# Designing a minibinder against a Burkholderiales DUF7673 domain-containing protein

Target sequence: MDDTSDVGRVIDAFFLYTQRATPATEKGAQALDRLLRLAEHHDSGQVARVAGFIASVHDGATFRWDPFELRMLDVEISDDMLACLDALRWGRHDLHRLVPDGERRVLQVLRAWGLVPTAARPDAGGPR

Starting binder: SRLARKFLRMFLAAETDEDVERLIEEIARELGRVPPEQIKRYIRALFRAYLRLKGGMSGREFERFKERALKFFEQVIKELQ

Here is the predicted structure of the unmutated complex.
């Protein structure tokens, strides 16, 4: 079989995708855990930006994040944010599921920093 | 695996895009979660590429394709576990 065939190219591309996604997902989960620890244990303007990022990764529809904030953070923090974004784009798992007690910790961070999800209002869900 | 062979059989029997969507639904049912969009796109792309080549493969080429496609579905299962 010709290895340059369209079926071969699709299969090769899929395996390349999985090779990249696995390490990115693992690094992103580790990065999220570090960012959660910062947001759980510190109270500073920089850590407020970390909490906002965590909210956006968890619920981007509710919490918008400004990428220019990367310029305003310690390099170690911005590296962790980039690792979370790299993991997120592959879509293999919700990152919080890969972090110990992740969903509870994310929601507690959001609450502690005043980042409450905006629930759909009943009248906002009317005829459209 | 036994599940990968099932998915391969369904893939090889597929004739239409709707057949492939039914395969994707069966993958989701068997594994308890919906495949990520990227994985669904690879399954669809593989089907369309296979359809273009289906009548033109030698027996040796077809057996080689089946071997590689089995590994493809084994990896799909791994990604969803």
């Amino acid at each position: 079989m010709d290895d340059t065939s369209d079926v071969g190219r699709v299969i090769d591309a899929f395996f390349l995708y999985t090779q990249r996604a696995t390490p990115a997902t693992e690094k992103g989960a580790q990065a999220l855990d570090r960012l959660l620890r910062l947001a759980e244990h510190h109270d500073s303007g920089q850590v407020a930006r970390v909490a906002g990022f965590i909210a956006s990764v968890h619920d981007g529809a509710t919490f918008r994040w400004d990428p220019f904030e990367l310029r305003m953070l310690d390099v170690e923090i911005s590296d962790d944010m980039l690792a979370c974004l790299d993991a997120l784009r592959w879509g293999r798992h919700d990152l919080h599921r890969l972090v110990p007690d992740g969903e509870r910790r994310v929601l507690q961070v959001l609450r502690a920093w005043g980042l409450v999800p905006t629930a759909a209002r009943p009248d906002a869900g009317g005829p459209r | 695996s036994r599940l990968a062979r099932k998915f391969l059989r369904m893939f090889l029997a597929a004739e239409t895009d709707e057949d492939v969507e039914r395969l994707i639904e069966e993958i989701a049912r068997e594994l308890g979660r919906v495949p990520p969009e990227q994985i669904k796109r690879y399954i669809r792309a593989l089907f369309r590429a296979y359809l273009r080549l289906k009548g033109g493969m030698s027996g040796r080429e077809f057996e080689r394709f089946k071997e590689r496609a089995l590994k493809f579905f084994e990896q799909v299962i791994k990604e969803l576990q």

All structures and binding effects here are model predictions, not experimental findings.

## Pro36→Thr + Gln75→Gly

This first candidate was expected to leave the complex about as strong as before, so the starting binder remained the incumbent. In a binder loop, Pro36 had rested on target Gly91, whereas threonine found no stable partner. On binder helix 4, glycine gave up most of Gln75's packing against target Phe14, Phe15 and Thr18.

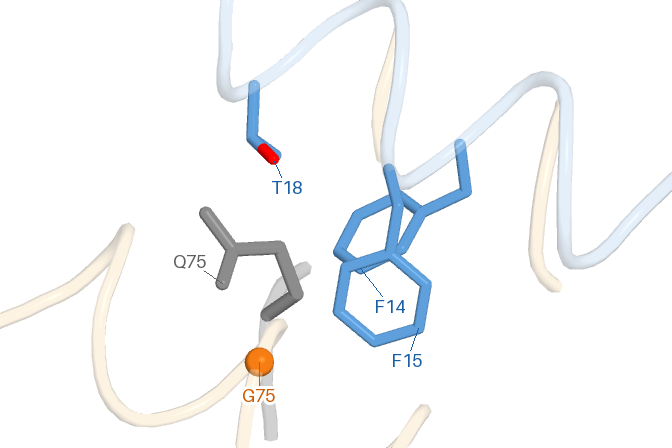
Gln75→Gly near target Phe14, Phe15 and Thr18, with the old side chain gray, the new orange and target residues blue. Each close-up shows one of several predicted models, with close polar atoms joined by dashes; the text counts only contacts that most of the models share.

## Tyr42→Trp + Leu51→Arg + Glu79→Pro

These substitutions made for a better predicted binder and were carried forward. On binder helix 3, Trp42 kept tyrosine's contacts with target Ala13, Phe14 and Tyr17 and added Val10, plausibly because its larger ring covered more nonpolar surface. Pro79 traded a salt bridge to target Arg92 for packing on Arg92 and His93, while position 51 stayed out of contact. Their separate contributions were unresolved.

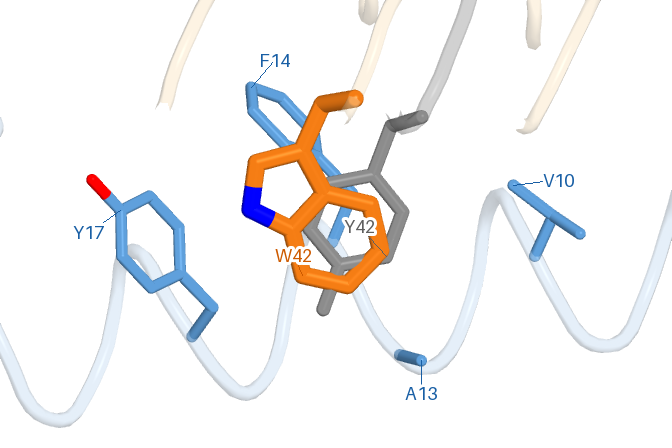
Tyr42→Trp beside target Val10, Ala13, Phe14 and Tyr17.

## Trp42→Val

The binder bearing Trp42→Val was predicted to stick far worse than the incumbent, and could not be placed reliably on the target. Valine is hydrophobic but short, and probably could not span the patch from target Val10 to Tyr17.

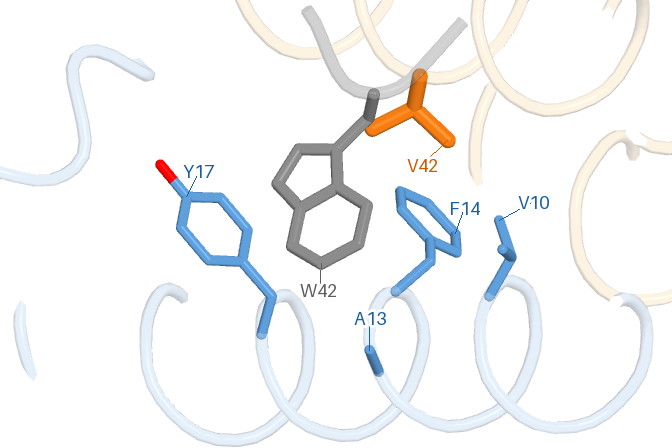
Trp42→Val beside target Val10, Ala13, Phe14 and Tyr17.

## Trp42→Arg + Arg68→Trp + Pro79→Glu

Prediction placed this candidate far below the incumbent, with no trustworthy binding arrangement. It put a charge where the binder's tryptophan had covered nonpolar surface, and removed binder Arg68's salt bridge to target Asp12. Either change, or the return to Glu79, could have contributed.

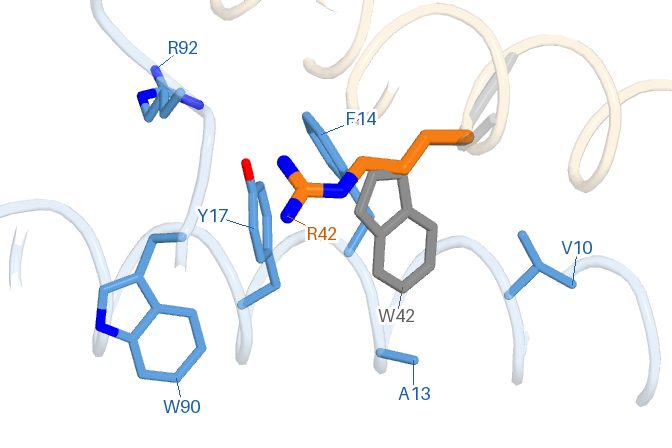
Trp42→Arg, laid onto the earlier design's pose, near target Val10, Phe14 and Tyr17.

## Gln38→Pro + Trp42→His + Gln75→Arg

Under these substitutions, predicted binding was far worse and the binder's position uncertain. Binder Gln38 had touched target Gly91, and Gln75 had hydrogen-bonded to target Arg92, where another arginine might be repelled. Histidine, smaller and more polar than tryptophan, was probably also a poor cover for the nonpolar patch.

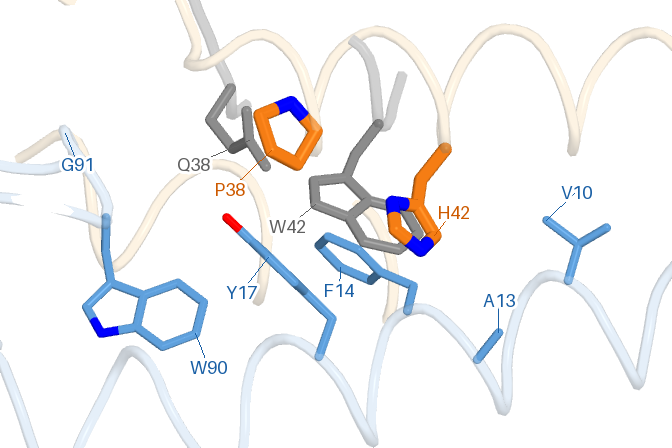
Trp42→His and Gln38→Pro near target Val10, Phe14, Tyr17 and Gly91.

## Leu53→Phe + Phe65→Arg

This pair was expected to weaken the complex greatly. Binder Phe53 kept only target Val7, losing Asp3 and Thr4. On helix 4, Arg65 gained a salt bridge to target Asp3 and a hydrogen bond to Ser5 but lost phenylalanine's contact with Ile11. The polar gains may not have repaid the lost hydrophobic packing.

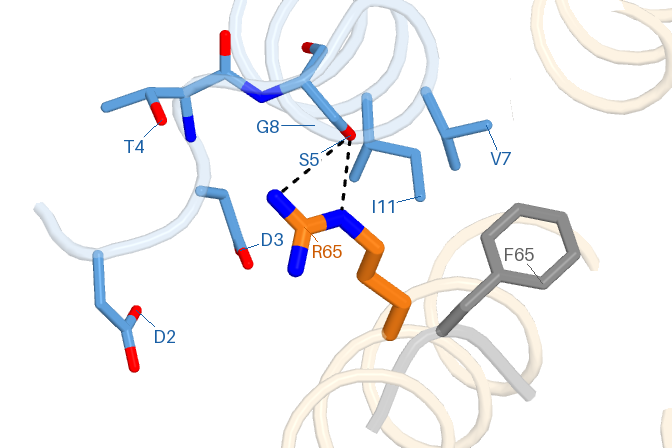
Phe65→Arg near target Asp3, Ser5, Val7 and Ile11.

## Arg33→Lys + Leu46→Val + Leu53→Phe

This combination made for an essentially unchanged predicted binder, and the incumbent stayed. Binder Lys33 only grazed target Arg97, Val46 kept Ile11 but lost Val7 and Val10, and Phe53 shifted to Asp6. Phenylalanine's tolerance here pointed toward Arg65 as the previous candidate's main problem.

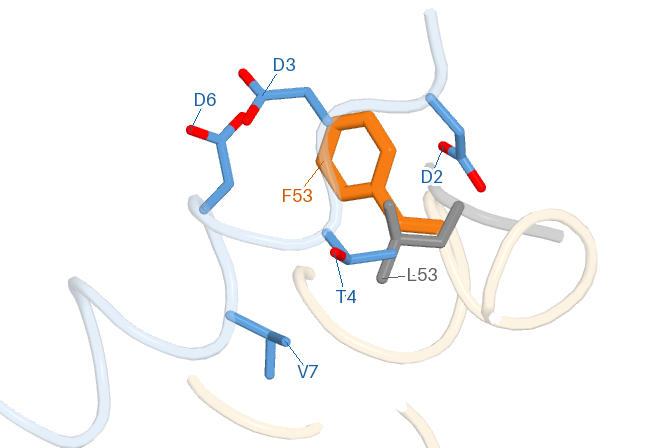
Leu53→Phe near target Asp3, Thr4, Asp6 and Val7.

## Ala49→Leu + Arg52→Trp + Arg68→Lys

This candidate was predicted to stick far worse, and no dependable complex emerged. Binder Ala49 had sat against target Asp6 and Val7, perhaps leaving little room for leucine. Tryptophan could not replace Arg52's salt bridge to target Asp6, and lysine, though positive, might not reproduce Arg68's reach to Asp12.

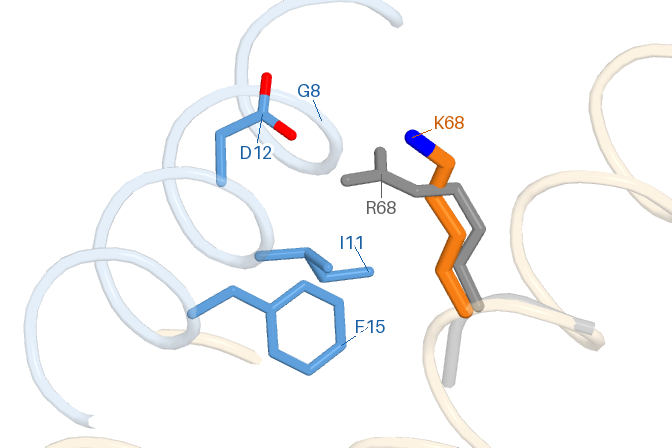
Arg68→Lys, laid onto the earlier design's pose, near target Ile11 and Asp12.

## Pro36→Thr + Gln38→Pro

Prediction placed this pair above the incumbent, which it replaced. Binder Pro36 had only skimmed the target's loop, whereas Thr36 hydrogen-bonded to the backbone of Gly91. Pro38 kept contact with that glycine, and binder Ile39 gained target Tyr17. Threonine had made no such bond in the first candidate, so its benefit, if any, probably depended on its surroundings.

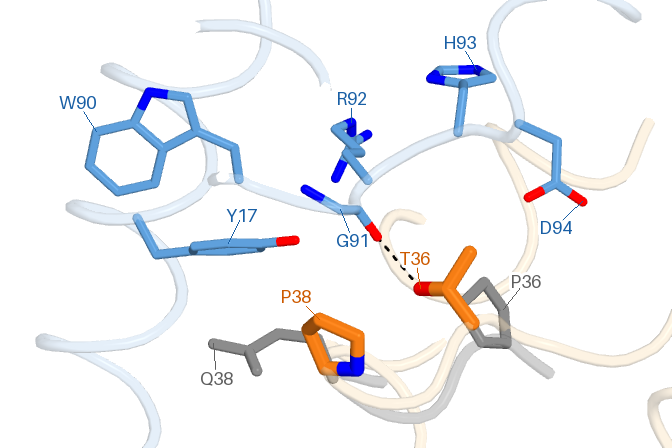
Pro36→Thr and Gln38→Pro near target Tyr17, Gly91 and Arg92.

## Leu46→Trp

Under Leu46→Trp, predicted binding was far worse, with no credible placement. From helix 3, leucine had nestled among target Val7, Val10 and Ile11. Since the smaller valine had been tolerated, excess bulk was the likely cause.

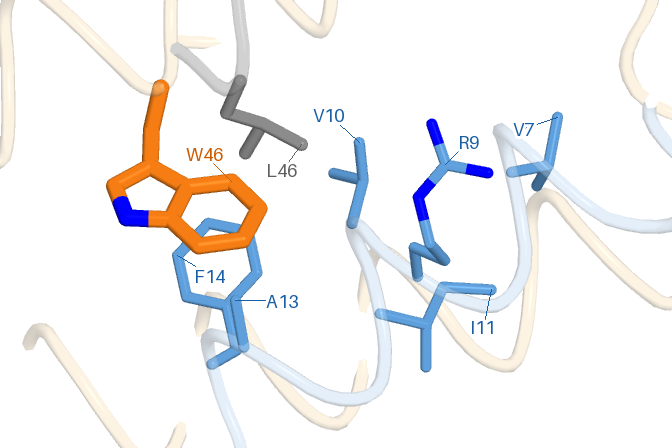
Leu46→Trp among target Val7, Val10 and Ile11.

## Gln75→Gly

Alone, Gln75→Gly was expected to leave the complex about unchanged, and it was not kept. The binder lost a hydrogen bond to target Arg92 and most of this position's contact with Phe14, so both appeared dispensable.

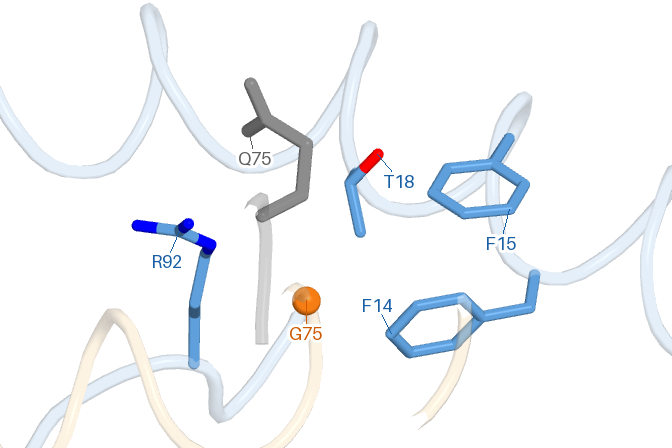
Gln75→Gly near target Phe14 and Arg92.

## Arg33→Ser + Pro79→Glu

These substitutions made for a far worse predicted binder. Ser33 removed a positive charge near target Arg97, and Glu79 formed a salt bridge with target Arg92, both seemingly helpful. However, binder Ile39 lost target Tyr17, and Gln75 lost its hydrogen bond to Arg92. The contacts did not explain so large a drop.

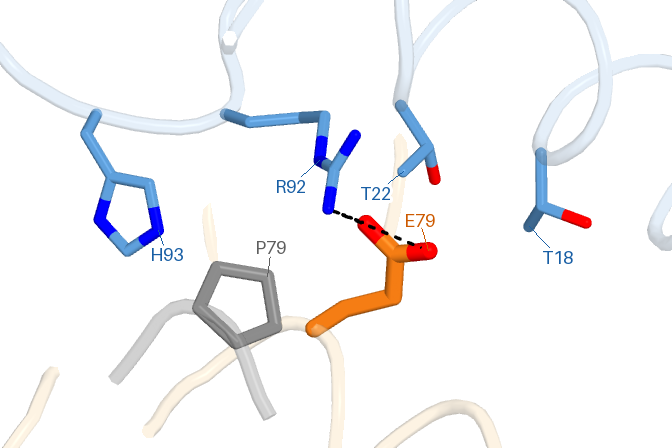
Pro79→Glu near target Arg92 and His93.

## Leu53→Ala + Lys78→Met + Pro79→Ala

This candidate was predicted to stick about as well as the incumbent, which was retained. Binder Ala53 touched target Asp3 instead of Val7, Met78 hardly reached the target, and Ala79 still met Arg92 and His93. Binder Arg52 lost its salt bridge to target Asp6, but Met57 picked up Val7, perhaps compensating.

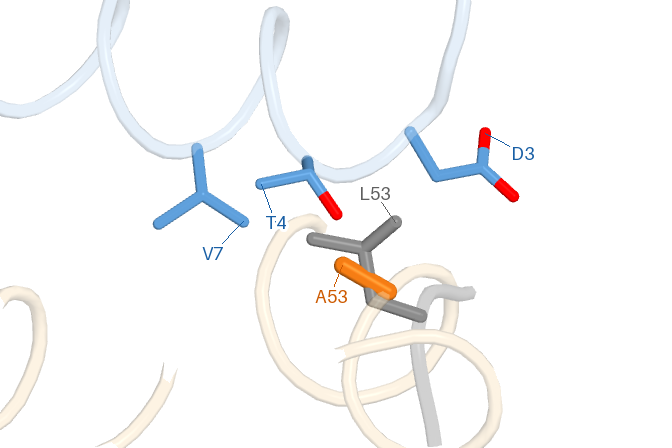
Leu53→Ala near target Asp3, Thr4 and Val7.

## Leu53→Phe + Ala69→Ile + Pro79→Leu

Prediction placed this candidate below the incumbent. Binder Leu79 reached target Phe14 and Thr18, Phe53 added Asp6, and position 69 still only brushed Ile11. Meanwhile, binder Leu46 lost target Val7 and Phe65 lost Ile11, suggesting that added bulk had disturbed the central packing.

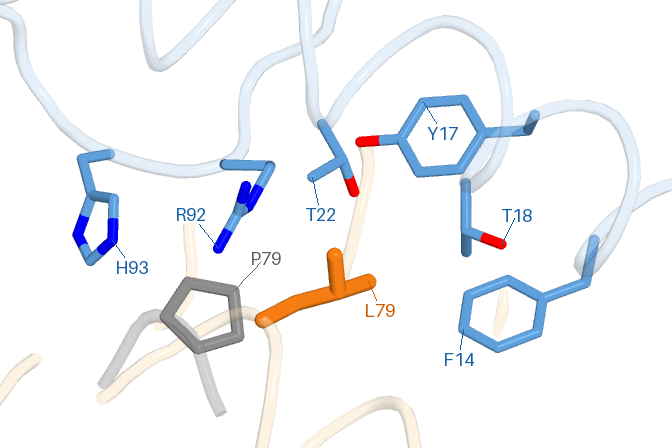
Pro79→Leu near target Phe14, Thr18, Arg92 and His93.

## Arg33→Ala

Under Arg33→Ala, predicted binding was better, and this candidate became the incumbent. Alanine kept the loop's contact with target Arg97 without setting two positive charges together, and binder Thr36 and Leu80 gained target His93. Relief of repulsion was a plausible cause. Serine had also removed the charge, but the accompanying Glu79 may have masked any benefit.

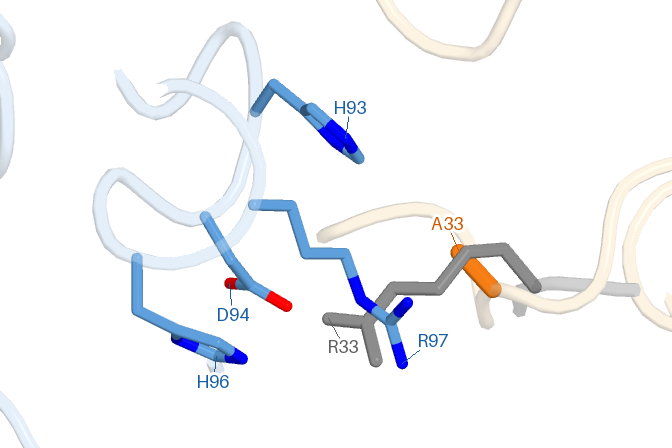
Arg33→Ala near target His93 and Arg97.

## Lys78→Val

Lys78→Val was expected to weaken the complex greatly, leaving no reliable binding arrangement. Binder Lys78 had scarcely touched target Arg92, so contacts offered no explanation. Methionine had been tolerated here, and β-branched valine may simply have suited helix 4 less well.

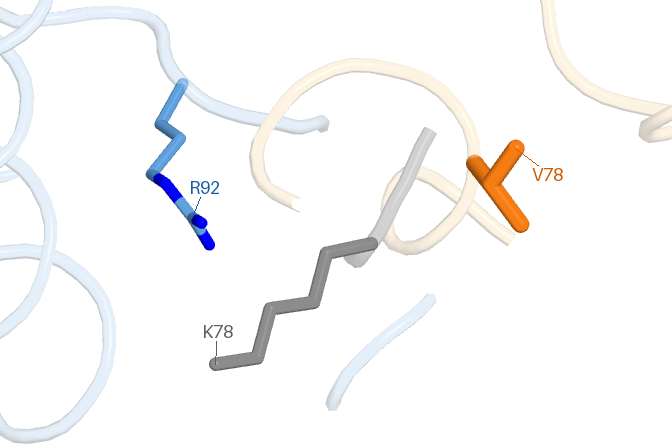
Lys78→Val, laid onto the earlier design's pose, near target Arg92.

## Trp42→Arg + Phe72→Met

This pair made for a far worse predicted binder that could not be positioned with confidence. Binder Trp42 and Phe72 had both pressed on target Phe14, so the candidate probably stripped that ring of its aromatic partners on both helices.

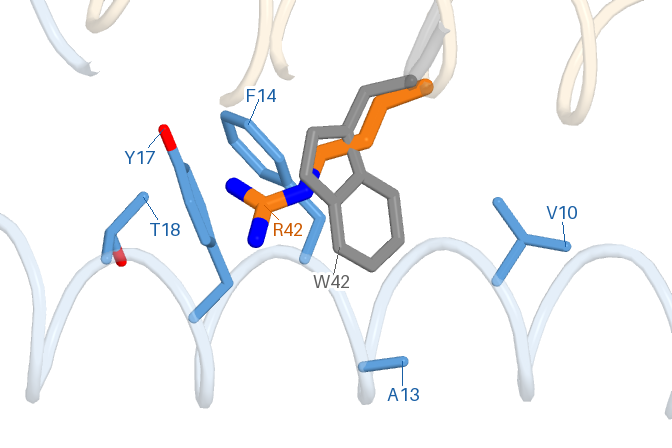
Trp42→Arg, laid onto the earlier design's pose, near target Val10, Ala13, Phe14 and Tyr17.

## Glu61→Asp + Arg68→Pro + Glu74→Arg

The binder bearing these substitutions was predicted to stick far worse. The shorter Asp61 nearly lost target Thr4, and position 74 remained out of contact. Pro68 touched target Ile11 and Phe15 but forfeited the salt bridge to Asp12. A proline within helix 4 may also have distorted it, consistent with binder Val76 losing target Phe14.

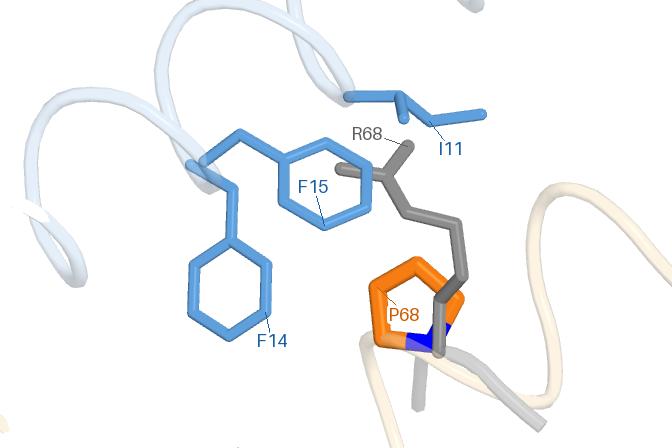
Arg68→Pro, with the old binder laid onto the new pose, near target Ile11, Phe14 and Phe15.

## The final design

The best design was the Arg33→Ala candidate, carrying Arg33→Ala + Pro36→Thr + Gln38→Pro + Tyr42→Trp + Leu51→Arg + Glu79→Pro. It was predicted to bind far better than the starting binder, with a confidently modelled interface.

Final binder: SRLARKFLRMFLAAETDEDVERLIEEIARELGAVPTEPIKRWIRALFRAYRRLKGGMSGREFERFKERALKFFEQVIKPLQ

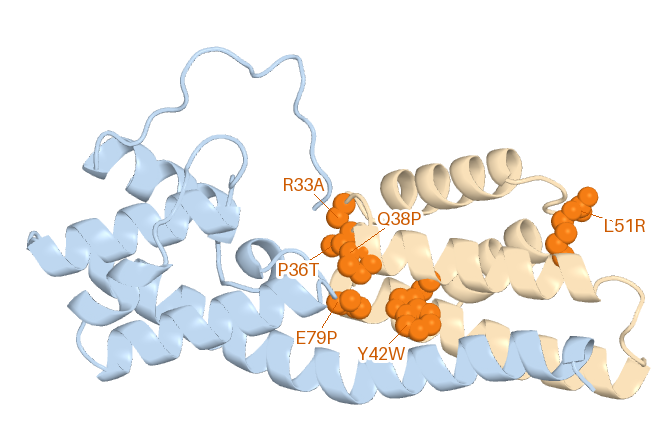
The final complex, with the target pale blue, the binder pale orange and side chains that differ from the start as orange spheres.

## What this target wants from a binder

The predictions favored close hydrophobic packing along the target helix bearing Val7, Val10, Ile11, Phe14 and Tyr17. Binder position 42 called for a large aromatic, with tryptophan in the best design, and position 46 for a modest aliphatic side chain. Binder Phe65, Phe72 and a small Ala49 completed this surface, though none was tested alone.

At the edge, binder Arg52 and Arg68 paired with target Asp6 and Asp12. Every candidate replacing Arg68 fared far worse, always alongside other substitutions. Facing the target's loop and Arg97, the predictions favored compact, uncharged binder residues: Ala33, Thr36, Pro38 and Pro79. Binder positions 53 and 75 appeared more forgiving.

The predictions argued against small or polar residues at binder position 42, tryptophan at 46 and valine at 78, and less directly against arginine at 65 and proline at 68. New salt bridges or extra contacts were no guarantee of better predicted binding when existing packing was lost.